Engineer: The target is a DUF86 domain-containing protein from Cyanobacteriota.

Target sequence: MILSEGNLLIHWFMDAIHQVIRSNYALLADAIQAELMFLSTLSELIEDPTFRESIAEVIYSLGELSDTIDLQRRYLRSR

Starting minibinder: MSEEERKEILKEKLIKLMEKRVKVLKELVKIFESLEDADSPKGKVIIAGFNFFIDMNKFYKELLEAS

The two are predicted to dock like this:
Amino acid sequence: MILSEGNLLIHWFMDAIHQVIRSNYALLADAIQAELMFLSTLSELIEDPTFRESIAEVIYSLGELSDTIDLQRRYLRSR
Amino acid sequence: MSEEERKEILKEKLIKLMEKRVKVLKELVKIFESLEDADSPKGKVIIAGFNFFIDMNKFYKELLEAS
């Protein structure tokens, strides 16, 4: 279930992200913030060091993406 | 930096995020399969994690289809 659905999700998610980047940075930023909050909670609840390290890598990448989107939104609003 | 370059950087970061998210999902499956009791509090947290990732993917998909 999850592994097979994971492959389909990756494909659909990548296509979806390309469209959001073109259309609506604000909604993407909101979705990223929700994911950051959930991942932090999940990392606290699941006490597995390997899992926590993998979560930390995702959280770091989400933070970088969020910063990049925030800069883009400021650029577009200032035009 | 041009607008096209900014978009490409965003796409690259999103792709790397997806790869790391798949890694997290694989670890979550391994932890779930190792549980002695899937109805335990830990098992319920893991199921909530699966459901959250599904809901987030549905949210992203619906957002993009509306634009």

Analyst: All structures and effects here are computed, and none has experimental confirmation.

Engineer: Do V45->I and Y60->W, in the binder's second helix, weaken or strengthen binding?

Analyst: The starting design has no reliable placement, so neither old residue has known partners. Predicted binding holds steady, and the larger side chains leave the placement unresolved.

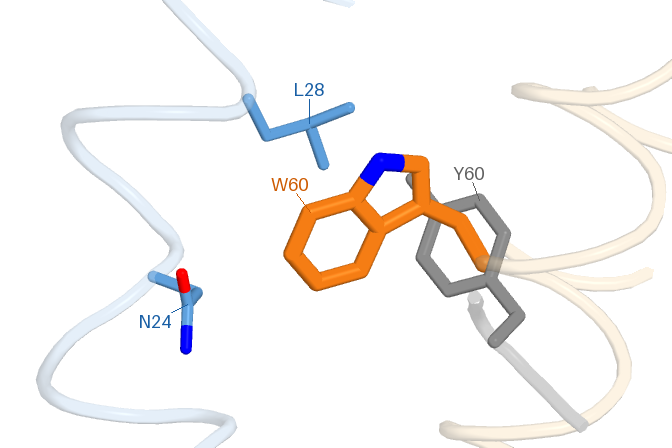
Y60->W near target N24 and L28, with the old side chain gray, the new orange and target residues blue. In every panel, a dashed line is a polar contact in that particular model; the text follows the consensus of the predictions, so the two can differ.

Engineer: Is V24->A in the first helix, with G49->I and Y60->W in the second, bad news?

Analyst: Yes, predicted binding suffers. Neither version docks convincingly, so contacts cannot explain why.

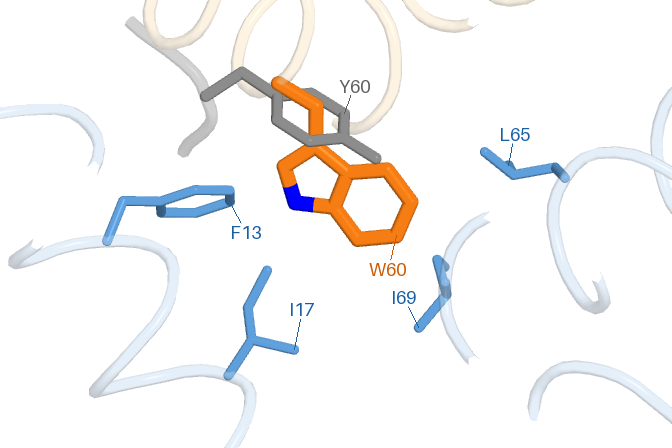
Y60->W near target F13, I17, L65 and I69.

Engineer: Characterise the outcome of M18->V and R21->W in the first helix.

Analyst: Impaired binding is predicted. A flexible side chain shortens and a charged one turns aromatic, but the binder still finds no dependable position.

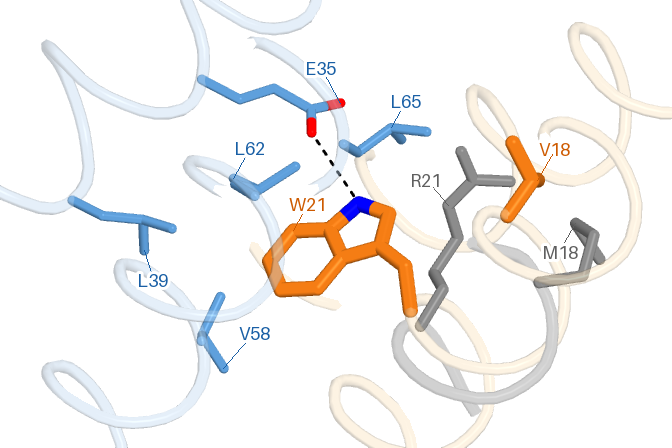
M18->V and R21->W near target E35, L39 and L62.

Engineer: Is V24->Q with N57->E, one in each helix, an upgrade?

Analyst: No, a predicted downgrade. Both add polarity, though the docking stays too uncertain to suggest a cause.

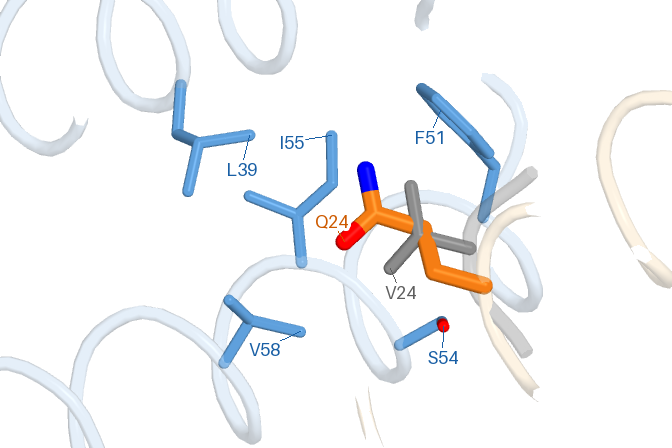
V24->Q near target F51, S54 and I55.

Engineer: Is the version with E27->K and I31->L, late in the first helix, a better binder?

Analyst: Yes, it is predicted to beat the unplaced start, and becomes the running best. A credible pose appears, with K27 against target T50, F51 and S54, and L31 against target D48 and F51. A positive charge may suit this acidic neighbourhood, and leucine favors helices, but their contributions cannot be separated.

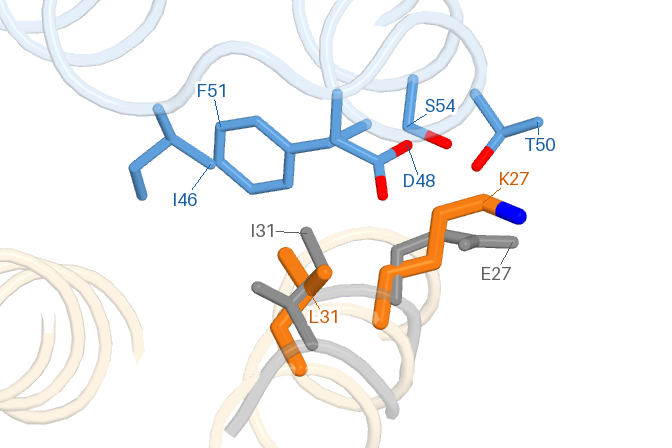
E27->K and I31->L near target D48, T50 and F51.

Engineer: Binder R6 rests on target Q72 and Y75, P41 has no lasting partner, and F53 meets target L39, L42 and I55. Do R6->L, P41->F and F53->Y weaken or strengthen binding?

Analyst: Neither, by prediction, although the pose changes. L6 keeps only Y75, and F41 stays unengaged. Y53 lies against target E35 and F38, hydrogen bonding to E35's backbone. That may merely trade one set of contacts for another.

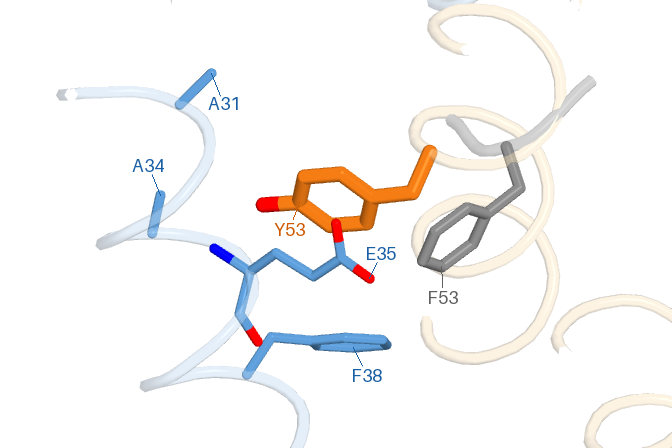
F53->Y near target E35 and F38.

Engineer: Binder L14 touches target L65, R21 forms a salt bridge with target E35, and Y60 grazes target L28, I32, E35 and L65. Are L14->I, R21->N and Y60->W bad news?

Analyst: No, good news: predicted binding rises, and all three carry forward. I14 keeps L65, while N21 and W60 both hydrogen bond to E35. W60 also settles against target L28, A31, I32 and L65. Binder R6 and L17 gain backbone hydrogen bonds with target Q72 and S61, and K20 pairs with target E57. Tryptophan plausibly suits a greasy patch with an acidic edge, though it appeared earlier without a gain and is never changed alone.

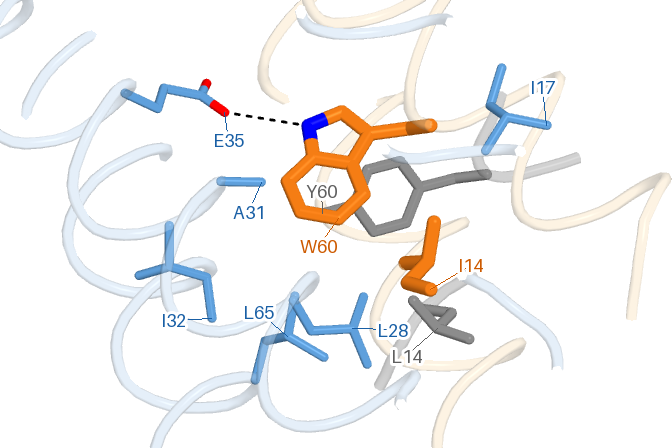
Y60->W and L14->I near target I32, E35 and L65.

Engineer: Binder K20 lies along target E57 and V58, pairing with E57, and F59 touches target A31. Characterise K20->F with F59->I.

Analyst: Severely impaired binding is predicted, with no trustworthy pose left. Phenylalanine cannot replace the salt bridge and isoleucine has less reach, so either could contribute.

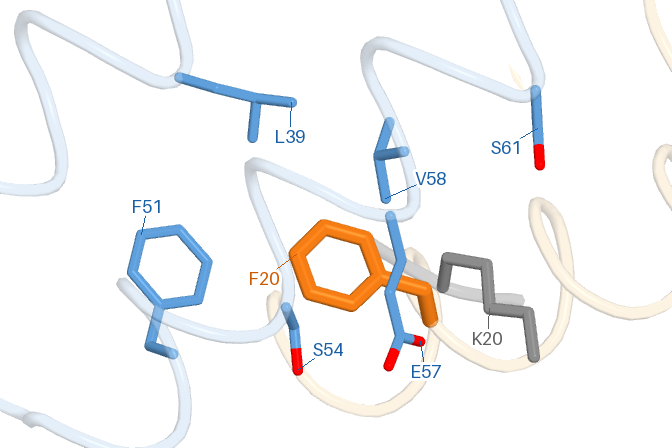
K20->F near target E57, V58 and S61.

Engineer: Binder L10 sits against target Y25, T68 and Q72, and L63 against target L28. Is L10->I with L63->Q an upgrade?

Analyst: Yes, a large predicted upgrade, and the new running best. Both positions keep their partners. Binder K13 gains contact with target E64 and T68, and F59 with target L28, while R6 loses its backbone hydrogen bond. The helices may seat better, but these contacts hardly explain so large a gain.

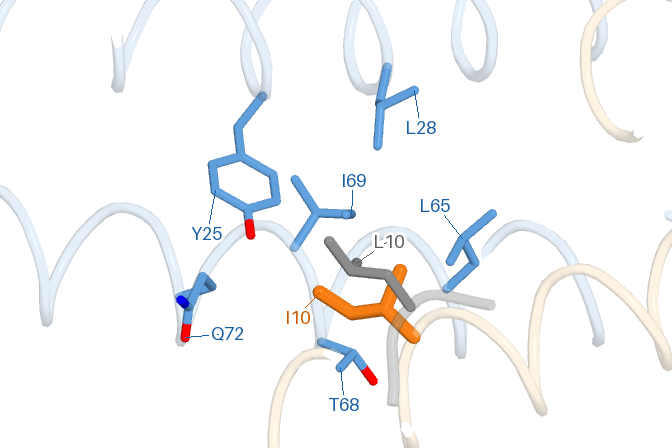
L10->I near target Y25, T68 and Q72.

Engineer: Binder E33 has no regular partner, and V45 touches target L45 and I46. Is the E33->D, V45->I version better than the running best?

Analyst: No, they are predicted to be on par. D33 remains uninvolved and I45 meets the same pair, so its extra carbon apparently adds little.

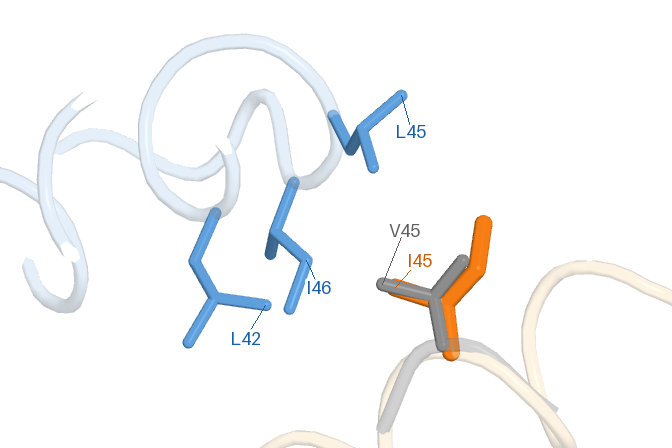
V45->I near target L42, L45 and I46.

Engineer: Binder E3 only brushes target Q72, Y75 and L76. Does E3->D, again with V45->I, weaken or strengthen binding?

Analyst: Neither, the prediction is steady. Both conservative swaps reproduce the old contacts, so the running best stays.

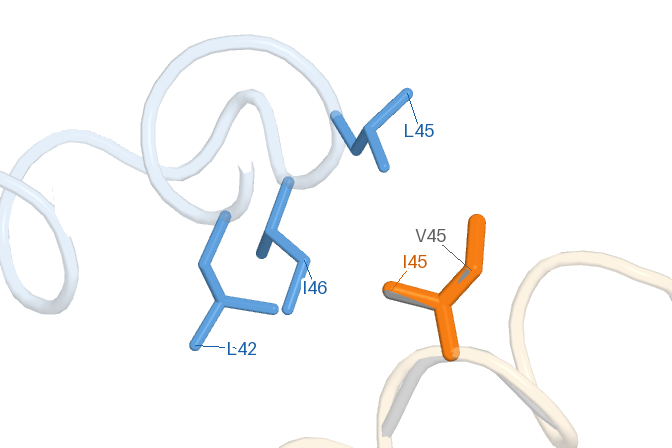
V45->I beside target L45 and I46.

Engineer: Binder L17 touches target S61 and L62, with a backbone hydrogen bond to S61. K23 pairs with target E57. K27 pairs with target D48, hydrogen bonds to T50 and touches F51. Are L17->V, K23->M and K27->M bad news?

Analyst: No, the predicted news is neutral. V17 loses the hydrogen bond but adds target L65, M23 disengages, and M27 keeps only its packing against T50 and F51. Those salt bridges seem dispensable, perhaps because water competes for them.

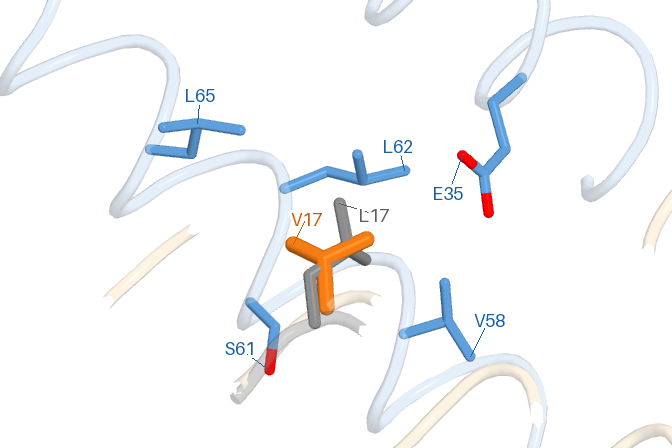
L17->V near target S61, L62 and L65.

Engineer: Binder K13 runs along target E64, L65 and T68, pairing with E64. F52 covers target E35 and F38. Characterise K13->S with F52->M.

Analyst: Heavily impaired binding, in the prediction. S13 keeps only L65 and M52 only F38. Binder L17 loses its hydrogen bond, and new contacts from F53 and M56 to target F38 do not compensate. Lysine's reach and charge, the aromatic face, or both probably matter.

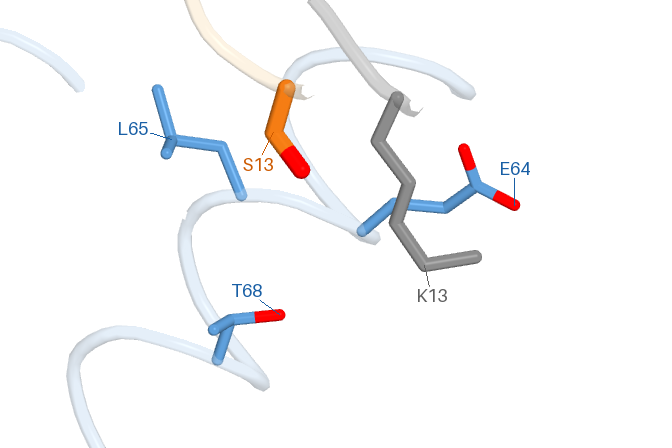
K13->S near target E64, L65 and T68.

Engineer: Binder E3 still skims the target, V24 touches target F51, S54 and I55, and F53 touches target L39 and L42. Is E3->D with V24->A and F53->L an upgrade?

Analyst: Yes, a predicted upgrade, and all three are kept. D3 forms a salt bridge with target R79. A24 and L53 make only faint contact, and binder K27 loosens from target T50 and F51. Smaller side chains may let the helices settle and bring D3 within reach, since E3->D gave no such bridge earlier.

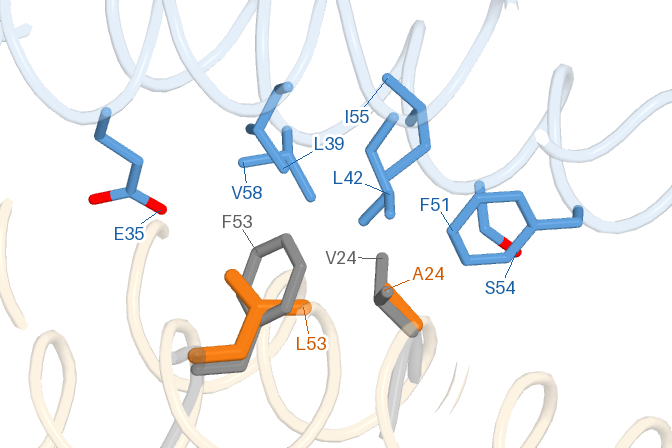
V24->A and F53->L near target L39, F51 and I55.

Engineer: Binder K27 now grazes target T50, F51 and S54, and G49 grazes target F38 and L42. Is the K27->R, G49->I version a better binder?

Analyst: No, they are on par in the prediction. R27 pairs with target D48 and presses on T50 and F51, while I49 meets target F38, L42 and F51. The added contacts do not explain the flat result.

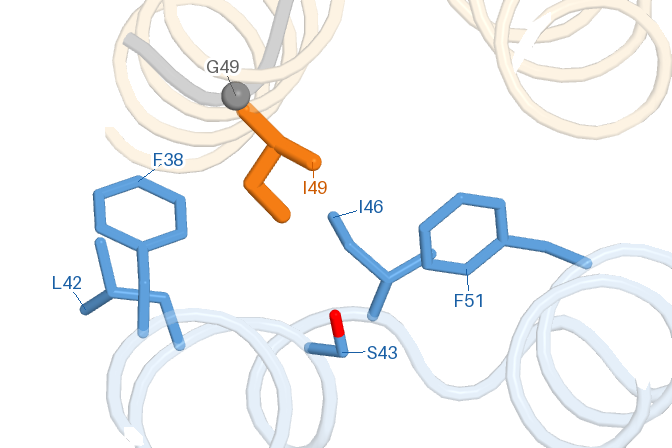
G49->I near target F38, L42 and F51.

Engineer: Binder L17 holds target S61 and L62, A24 lightly meets target F51, S54, I55 and V58, and L28 rests on target F51. Do L17->F, A24->G and L28->K weaken or strengthen binding?

Analyst: They sharply weaken predicted binding, and the pose becomes unreliable. Phenylalanine may crowd its site, glycine may destabilise the helix, and lysine brings charge to a hydrophobic contact. None is isolated.

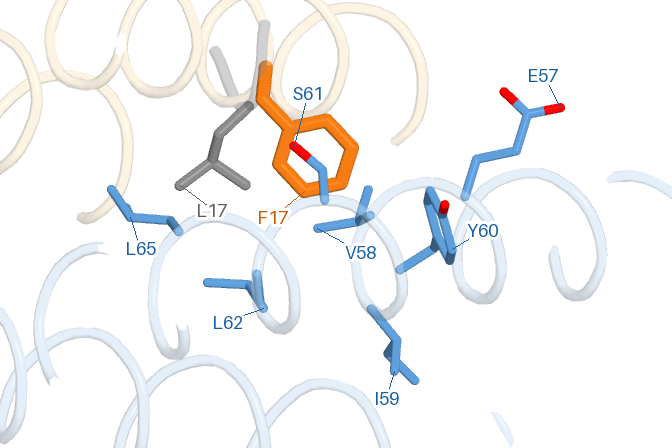
L17->F near target S61, L62 and L65, overlaid on the earlier pose.

Engineer: Binder K27 remains loosely engaged, and L53 just reaches target E35 and L39. Is K27->R with L53->M bad news?

Analyst: No, it is neutral for predicted binding. R27 again pairs with target D48, and M53 lies against target L39 and I55. Fuller contact at these positions seems to offer little.

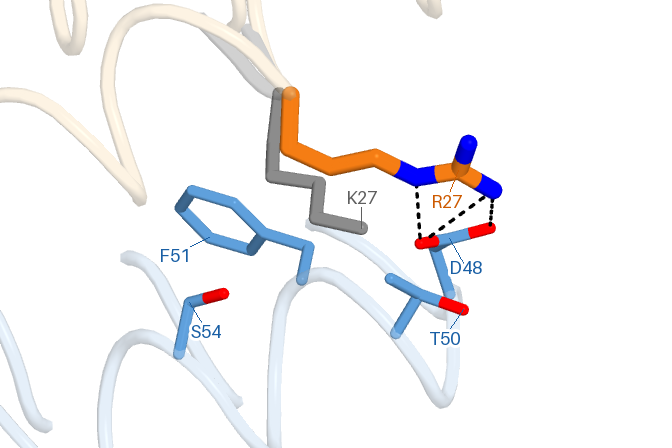
K27->R near target D48, T50 and F51.

Engineer: Binder F52 covers target E35 and F38, and F59 covers target L27, L28 and A31. Characterise F52->G with F59->I.

Analyst: Impaired binding is predicted. G52 scarcely reaches target M14 and F38, and I59 shifts to target I21. Binder L53 picks up F38, but I10 loses target T68. Removing both rings probably leaves hydrophobic surface poorly covered.

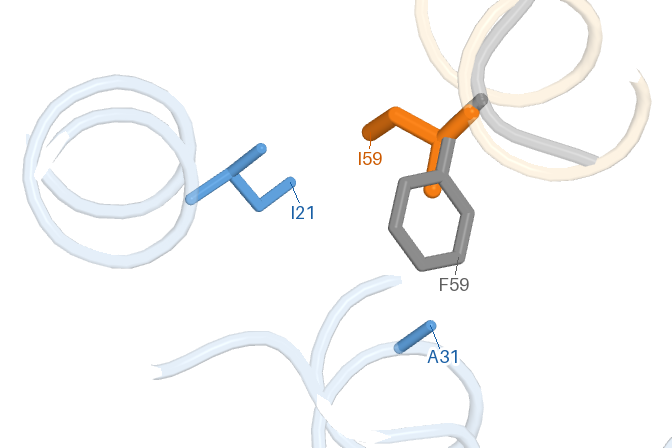
F59->I near target I21 and A31.

Engineer: Which design is best overall?

Analyst: The variant that adds E3->D, V24->A and F53->L, predicted to bind far better than the start, with a confident interface.

Final sequence: MSDEERKEIIKEKIIKLMEKNVKALKKLVKLFESLEDADSPKGKVIIAGFNFLIDMNKFWKEQLEAS

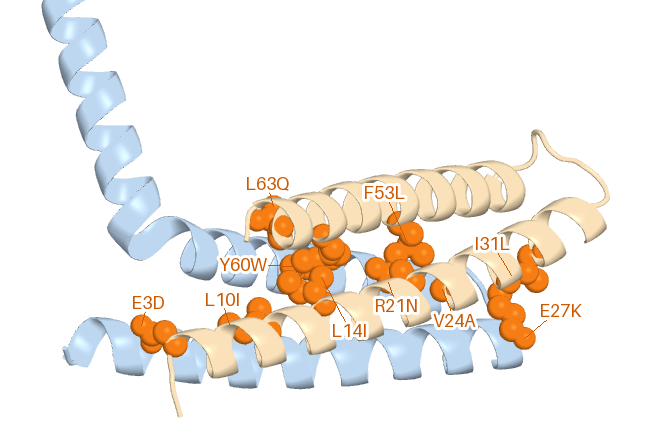
The whole final complex, with the target pale blue, the binder pale orange and side chains that differ from the start as orange spheres.

Engineer: What does this target want from a binder?

Analyst: The predictions favor hydrophobic contact from both helices, bordered by complementary charges. On the first helix, aliphatic I10, I14 and L17 cover the target around Y25, L62 and L65, while L28 and L31 meet target F51. On the second, aromatic F52, F59 and W60 cover target F38 and the stretch from L27 to I32. Binder N21 and W60 donate hydrogen bonds to target E35, K13 and K20 pair with target E64 and E57, and D3 pairs with target R79.

Binder positions 23, 27 and 45 look tolerant, and the best design has alanine at 24 and leucine at 53. The predictions disfavor variants that remove K13, K20 or the rings at 52 and 59, or that combine bulk at 17, glycine at 24 and charge at 28. These mutations all come in groups, so each position's role remains an inference.